# Changing a nanobody against a DUF1987 domain-containing protein

The target is a DUF1987 domain-containing protein from a Bacteroidota bacterium.

Target sequence: MAFHLSPTLHTPEMRLSTADNRLVLRGVCFPENSLELFRPLRTYLEENLSALLLKPLEVYVELSYINSSSQRELYRLLYDFLQKGGQVKLIIYEGEEDDELEDLRHVVHGLEHLSGITVEYRPGHYGEPASSPSA

Starting nanobody, numbered sequentially rather than by an antibody scheme: QVQLQESGGGLVQAGGSLRLSCVASGRITNKDVVVWFRQAPGKERKFVAAIFKGRIFYAESVKGRFTISRDNAKNTVHLQMNSLKPEDTAVYYCHSDVFGKFAGYWGKGTQVTVSS

Co-folded model of the target and the binder:
């Protein structure tokens, strides 16, 4: 069972698989209405909550930009999942510039001290084989 | 805190041009995203164009006709609108997320009316 929202020029791809316990967000994120963008994903997650609680949800984020209202929606999505007893492994793909992660660090800062979440930063891109880390 | 002010709207005949400006009262840098949205009567707000660290994005409906640019010396972002069509009639809003802050700022909008 899976959820898939195709990307646009200014909104990300969103993919949630209950079989793999995996959420993937890729692209850029500055929609006209962040609440409405995230609503279908939030609804799907809520409808499949019992399945998603069986093991840690792996959340892969490869966003070159995410606006403030979308940061709030992503924070709320993960926070609510954690409060309902969920476990999250949050994996953030690093950009080429040091400050590309700054917006995501605001989301991480609000979440990283909660029970049930771990945060990992990775080089490269989602879906590629592991490569040598930067020296 | 940042306050945004749009200007440059007005009435223009189809095929004409307008230049919109978005001026910030606070500091806006190249790392800050500035987005133009528009809202036609009875319609939802739609993305028009954005500028972020020199990256520029356009909605398909305006690509080739509109140009977004940033003047950091004047703390201003411009939207040059050429070859205007009646379908471009809307209130145009600028929006900015300021780097390093968990907050976005909106202007009050400027009306653009394109007559046939």
């Amino acid at each position: 069972m899976a959820f898939h929202l195709s990307p646009t020029l200014h909104t990300p791809e969103m993919r949630l698989s209950t079989a793999d316990n995996r959420l993937v967000l890729r692209g850029v994120c500055f929609p006209e209405n962040s609440l409405e963008l995230f609503r279908p994903l939030r609804t799907y997650l809520e409808e499949n909550l019992s399945a998603l609680l069986l093991k840690p949800l792996e959340v892969y984020v490869e966003l070159s930009y995410i606006n403030s209202s979308s940061q709030r929606e992503l924070y709320r999505l993960l926070y609510d999942f954690l409060q309902k007893g969920g476990q999250v492994k949050l994996i953030i793909y690093e950009g080429e510039e040091d400050d590309e992660l700054e917006d995501l660090r605001h989301v991480v800062h609000g979440l990283e001290h909660l029970s049930g979440i771990t945060v990992e930063y990775r080089p490269g891109h989602y879906g590629e084989p592991a490569s040598s880390p930067s020296a | 805190q940042v306050q945004l002010q749009e200007s440059g709207g007005g009435l223009v005949q189809a095929g004409g041009s307008l230049r919109l400006s978005c001026v910030a009262s606070g500091r806006i840098t190249n790392k800050d995203v500035v987005v133009w949205f528009r809202q036609a009567p009875g319609k939802e707000r739609k993305f028009v164009a954005a500028i972020f660290k020199g990256r520029i994005f356009y909605a398909e409906s305006v690509k080739g006709r509109f140009t977004i640019s940033r003047d950091n010396a004047k703390n201003t972002v411009h939207l040059q609108m050429n070859s205007l069509k009646p379908e471009d009639t809307a209130v145009y809003y600028c929006h900015s997320d300021v780097f390093g802050k968990f907050a976005g700022y909106w202007g009050k909008g400027t009306q653009v009316t394109v007559s046939s």

All structures and binding outcomes described here are computed, not measured.

## D97E

The binder's Asp97, in CDR3, hydrogen-bonds to the target's Tyr65 and Ser68 and rests against Asn67. The D97E variant's predicted affinity is lower than the starting design's. No reliable pose emerges to explain why, so the starting sequence remains the working design.

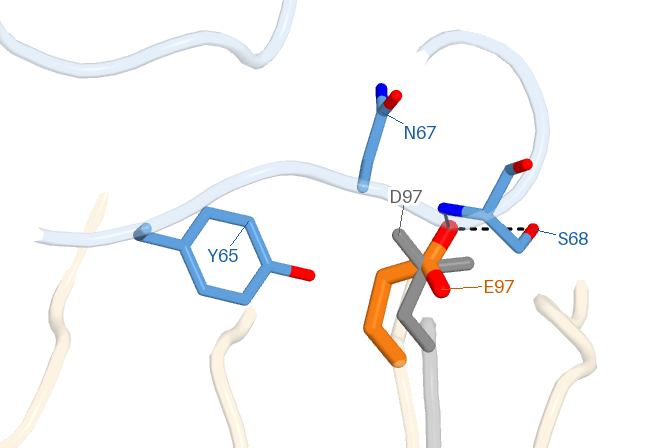
D97E beside the target's Tyr65, Asn67 and Ser68, with the old side chain gray, the new one orange and target residues blue. The close-ups each come from a single predicted structure, whose polar contacts are dashed; the text follows the consensus of the predictions, so the two can differ.

## K53R

Lys53, in the binder's CDR2, forms a salt bridge with the target's Asp99. If the binder undergoes K53R, its complex is predicted to form about as readily. Arginine makes the same bridge, apparently an even trade of positive charges, and the change is not kept.

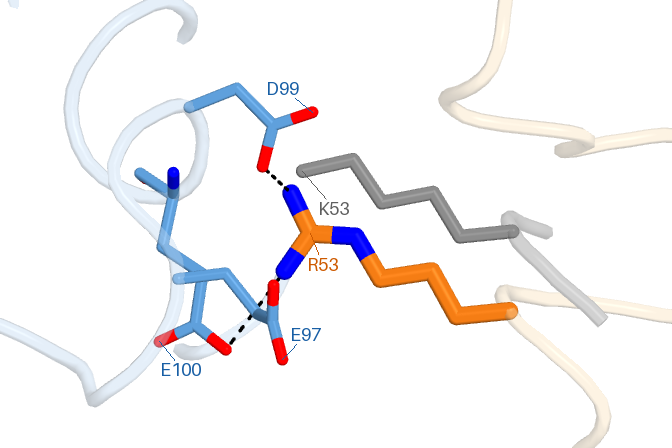
K53R near the target's Glu97, Asp99 and Glu100.

## F52L and K53R

This variant pairs K53R with a change at the neighboring Phe52, which lies against the target's Tyr65. Bearing both substitutions, the binder is predicted to bind far more strongly, and it becomes the working design.

Leu52 contacts both Phe30 and Tyr65 on the target. Arg53 lies along Tyr65 and Asp99, hydrogen-bonds to the Asp99 backbone and forms a salt bridge with Asp103. The binder's Phe57 also reaches the target's Leu9. Since K53R alone made little difference, leucine seems necessary, perhaps because its smaller side chain lets CDR2 settle better. Whether it would suffice without arginine is untested.

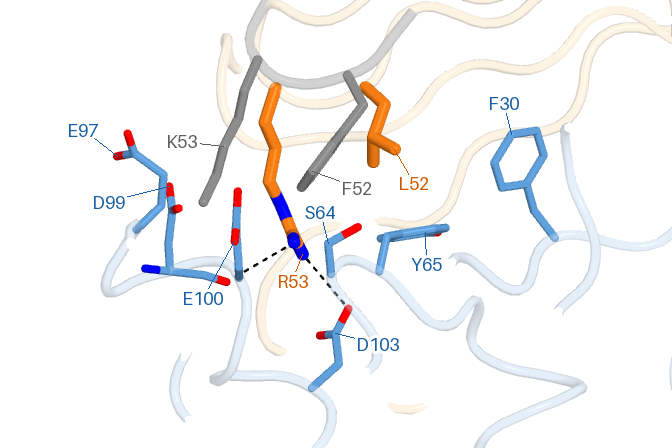
F52L and K53R with the target's Phe30, Tyr65, Asp99 and Asp103.

## R53W

Next, tryptophan replaces the binder's Arg53, the partner of the target's Tyr65, Asp99 and Asp103. The prediction flags R53W as much looser than the working design. Trp53 still touches Tyr65 and Asp99, but the hydrogen bond and salt bridge disappear. This acidic patch probably needs a positive charge, so Arg53 stays.

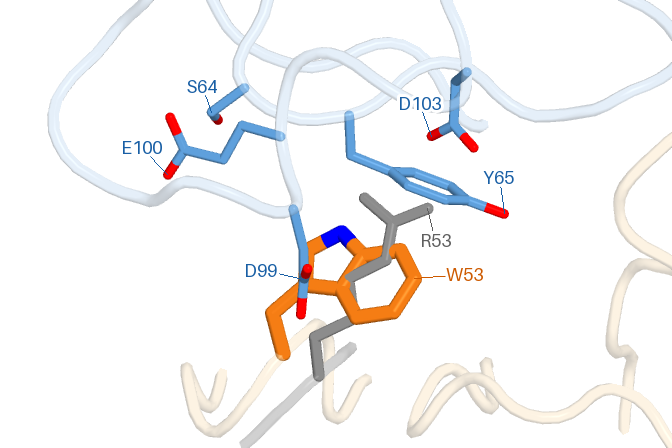
R53W near the target's Tyr65, Asp99 and Asp103.

## F57W

The binder's Phe57, in CDR2, sits against the target's Leu9 and Phe30. The F57W variant's computed affinity is far lower. Trp57 keeps only Phe30, and the binder's Arg53 loses its bridge to the target's Asp103. The larger ring may displace the loop, and the change is dropped.

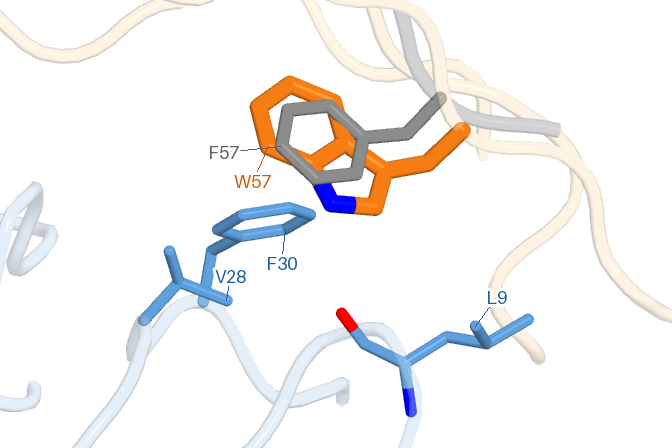
F57W with the target's Leu9, Val28 and Phe30.

## V33W

Val33, in the binder's CDR1, touches the target's Tyr65. With V33W, the complex is expected to form much less readily. Trp33 meets the target's Phe30 and Asn67 instead, while the binder's Phe57 loses both its contacts and Asp97 loses its hydrogen bond to Tyr65. The added bulk seems to disrupt neighboring interactions, so valine remains.

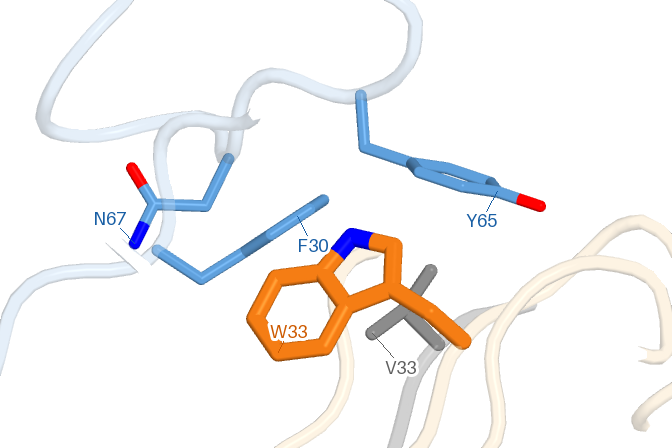
V33W among the target's Phe30, Tyr65 and Asn67.

## V35W and A103S

The binder's Val35, in CDR1, contacts the target's Phe30, while Ala103, in CDR3, grazes Ser68. Bearing V35W and A103S, the binder is predicted to bind far less strongly. Its placement is too uncertain to read contacts from, and neither change is kept.

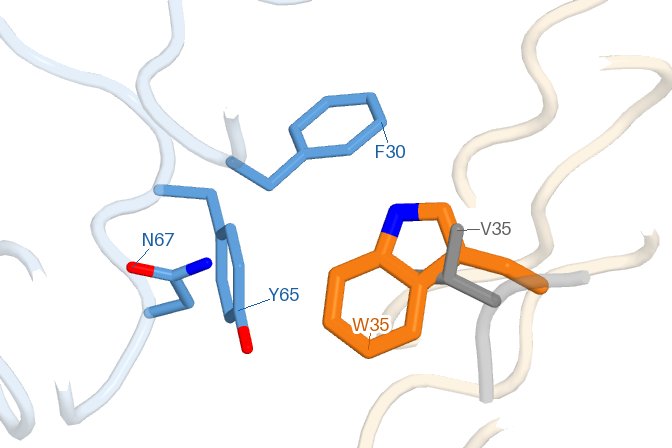
V35W near the target's Phe30, Tyr65 and Asn67.

## A103S

Here the binder's Ala103, at the edge of the target's Ser68, changes alone. A103S is flagged as probably looser in the model and is set aside. Ser103 only brushes the target's Ser68 and Arg72, so its hydroxyl may gain little in return for shedding water. The loss is smaller than with both changes, suggesting that Trp35 adds a penalty, perhaps by crowding the target's Phe30.

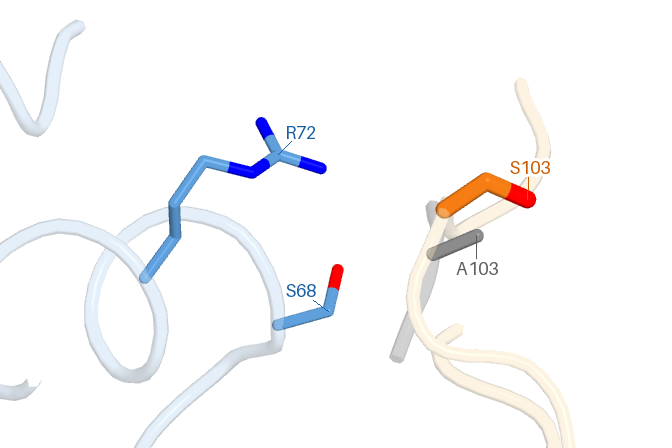
A103S beside the target's Ser68 and Arg72.

## K31R and F102W

The binder's Lys31, in CDR1, now only skims the target's Asp99. Phe102, in CDR3, lies against the target's helical residues Gln71, Arg72 and His106. With K31R and F102W, predicted affinity is about the same.

Arg31 finds no lasting partner. Trp102 keeps the old contacts and adds the target's Tyr75 and a backbone hydrogen bond with Ser69. The two changes could each be neutral or could cancel, and the working design takes neither.

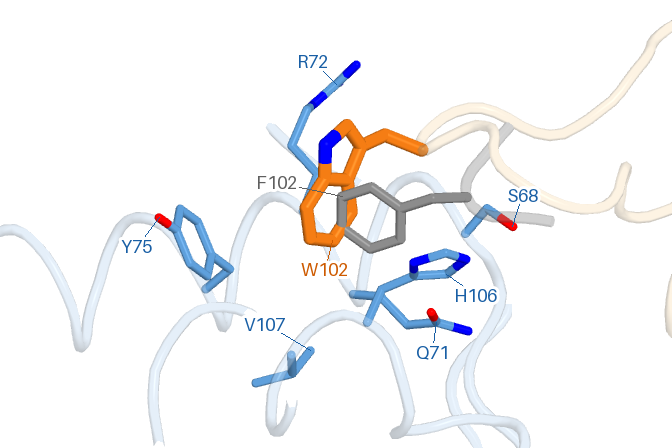
F102W with the target's Gln71, Arg72, Tyr75 and His106.

## F99R and A103S

The binder's Phe99, in CDR3, rests on the target's Asp99 and Glu102, and Ala103 lightly touches Ser68. If the binder undergoes F99R and A103S, its complex is predicted to form less readily. Arg99 makes salt bridges to both acids, while Ser103 stays peripheral. A103S already has a cost alone, so arginine's effect is unclear, but its bridges do not rescue the pair. Both are dropped.

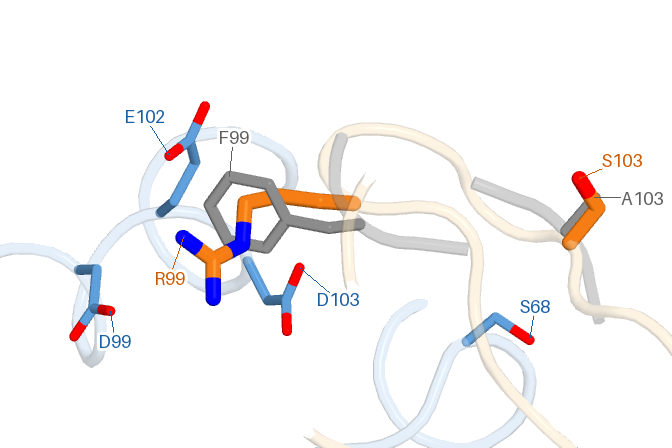
F99R and A103S with the target's Ser68, Asp99, Glu102 and Asp103.

## A103G

This change removes the methyl group of the binder's Ala103, next to the target's Ser68. Bearing A103G, the binder is expected to bind less strongly, although Gly103 makes a backbone hydrogen bond to Ser68. Since serine also fares worse, alanine may help shape CDR3 in a way the contacts do not show. It stays.

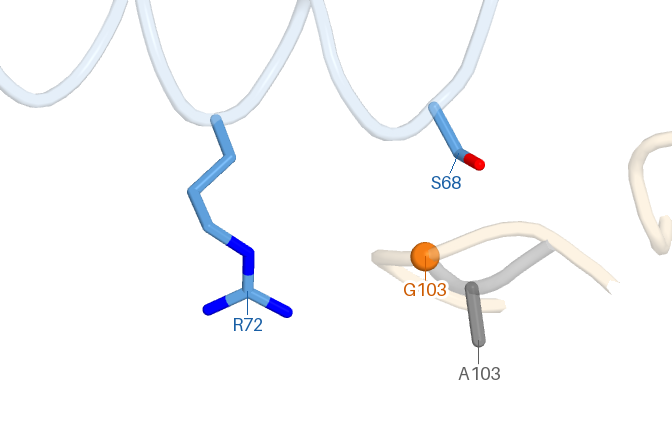
A103G beside the target's Ser68 and Arg72.

## F99Y and G104M

The binder's Phe99 lies on the target's Asp99 and Glu102, and the backbone of Gly104, also in CDR3, hydrogen-bonds to Ser68. The prediction marks F99Y with G104M as probably looser. Neither new residue keeps a stable contact with the target, suggesting that the loop has shifted. Either change could be responsible, and neither is carried forward.

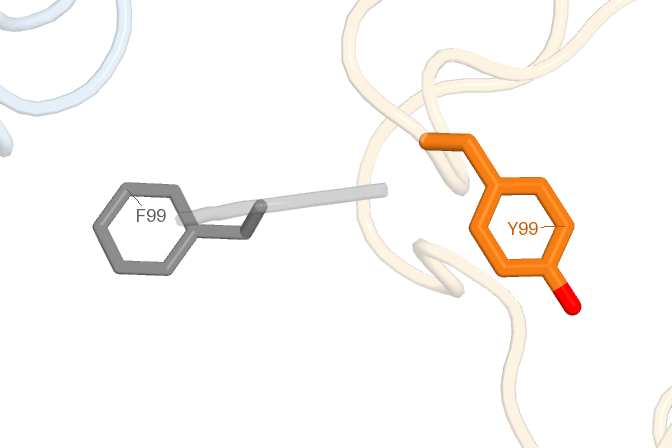
F99Y, with the old binder overlaid on the new pose and no target residue near enough to draw.

## F102G

Glycine replaces the binder's Phe102, whose ring covers the target's Gln71, Arg72 and His106. The F102G variant's modelled affinity is lower. Gly102 makes only glancing contact with the target's Ser68, Ser69 and Arg72. This helical surface appears to favor a broad side chain, so Phe102 is retained.

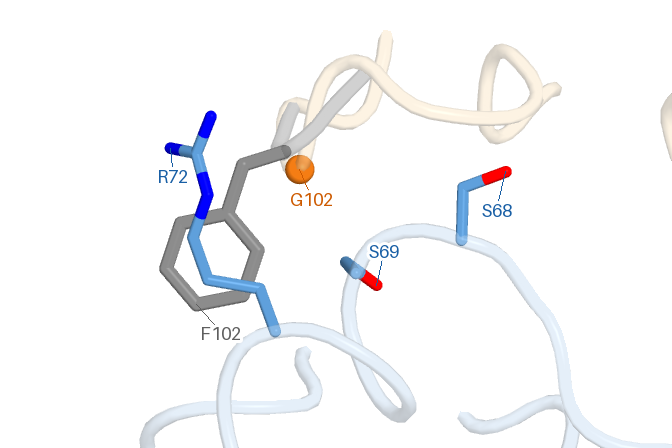
F102G near the target's Ser68, Ser69 and Arg72, with the old binder overlaid on the new pose.

## Y58W

Tyr58, in the binder's CDR2, just reaches the target's Leu9. With Y58W, the complex is predicted to form less readily. Trp58 gets no better hold, the binder's Arg53 loses its bridge to the target's Asp103, and Phe57 trades the target's Leu9 for Val28. The cost seems to come through these neighbors, and tyrosine stays.

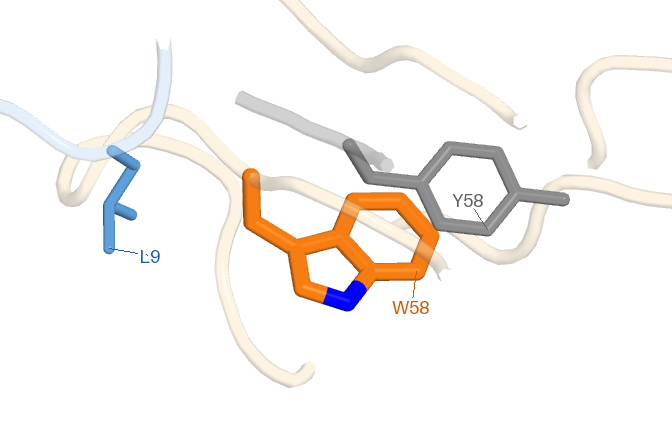
Y58W beside the target's Leu9.

## L52A

The binder's Leu52 spans the target's Phe30 and Tyr65. Bearing L52A, the binder is predicted to bind much less strongly. Ala52 holds neither ring, and the binder's Val35 also loses Phe30. Leucine is kept, apparently offering a fit between the rings that neither alanine nor the original phenylalanine achieves.

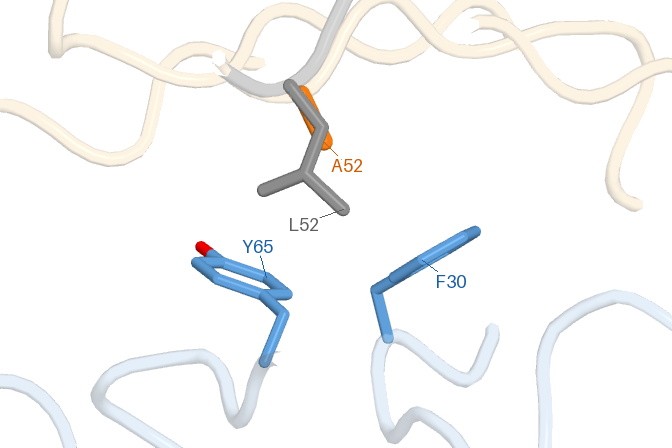
L52A with the target's Phe30 and Tyr65.

## D97E alongside Leu52 and Arg53

The binder's Asp97 still hydrogen-bonds to the target's Tyr65 and Ser68 and touches Asn67. This time the prediction flags D97E as probably tighter, and it joins the working design.

Glu97 keeps the Asn67 contact and the hydrogen bonds to Ser68's side chain and backbone, but gives up the one to Tyr65. These contacts do not explain the gain. The same change weakened the starting design's predicted binding, so the altered CDR2 may position the binder to suit a longer acid.

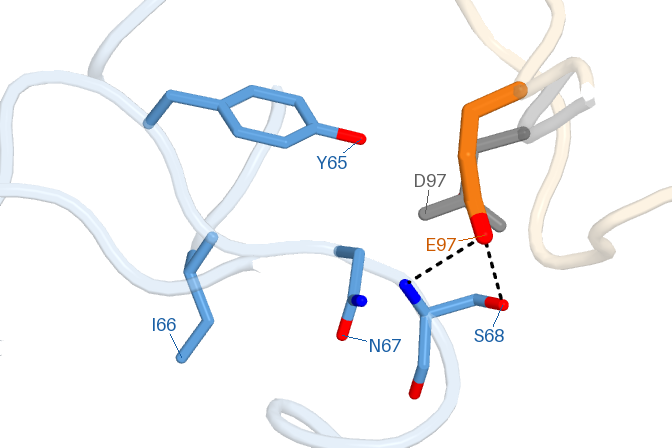
D97E with the target's Tyr65, Ile66, Asn67 and Ser68.

## K31R

In the working design, the binder's Lys31 has no persistent contact with the target. The K31R variant's predicted affinity is far lower, and lysine is kept. Arg31 gains a salt bridge to the target's Asp99, so its contacts leave the loss unexplained. The earlier variant containing K31R had Trp102 and Asp97, so the effect may depend on context.

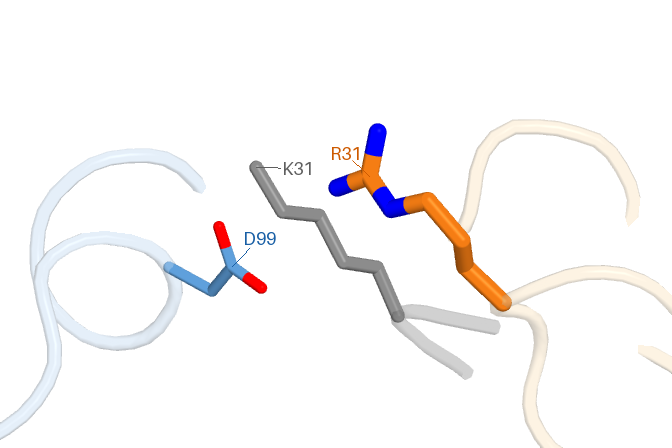
K31R beside the target's Asp99.

## The resulting design

The best design carries F52L, K53R and D97E. It is predicted to bind far more strongly than the starting nanobody, with a confidently modelled interface.

Final sequence: QVQLQESGGGLVQAGGSLRLSCVASGRITNKDVVVWFRQAPGKERKFVAAILRGRIFYAESVKGRFTISRDNAKNTVHLQMNSLKPEDTAVYYCHSEVFGKFAGYWGKGTQVTVSS

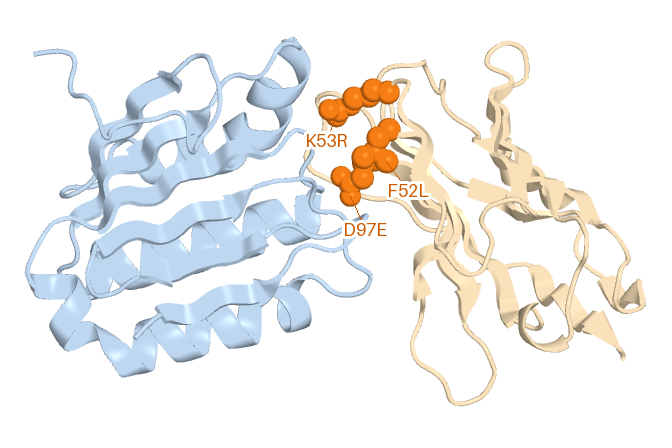
The final complex, with the target pale blue, the binder pale orange and the changed side chains as orange spheres.

## What this target wants from a binder

Around the target's Phe30 and Tyr65, the predictions favor closely fitted hydrophobic side chains: the binder's Val33, Val35, Phe47, Ala50, Leu52 and Phe57. Position 52 does best with a medium-sized aliphatic residue. Beside it, a positive charge at binder position 53 suits the target's Asp99 and Asp103.

In CDR3, the predictions favor hydrogen bonds to the target's Ser68 from an acid at binder position 97 and from the backbone of Gly104. Glutamate is the preferred acid only with Leu52 and Arg53 present. The binder also does well with an aromatic ring at 102 against the target's Gln71, Arg72 and His106, with alanine at 103, and with Phe99 left in place.

The predictions argue against tryptophan at binder positions 33, 53, 57 and 58, and probably 35, and against trimming away the side chains at 52 or 102. They also caution against adding arginine just because an acid is nearby: variants that gain salt bridges from binder position 31 or 99 have weaker predicted binding.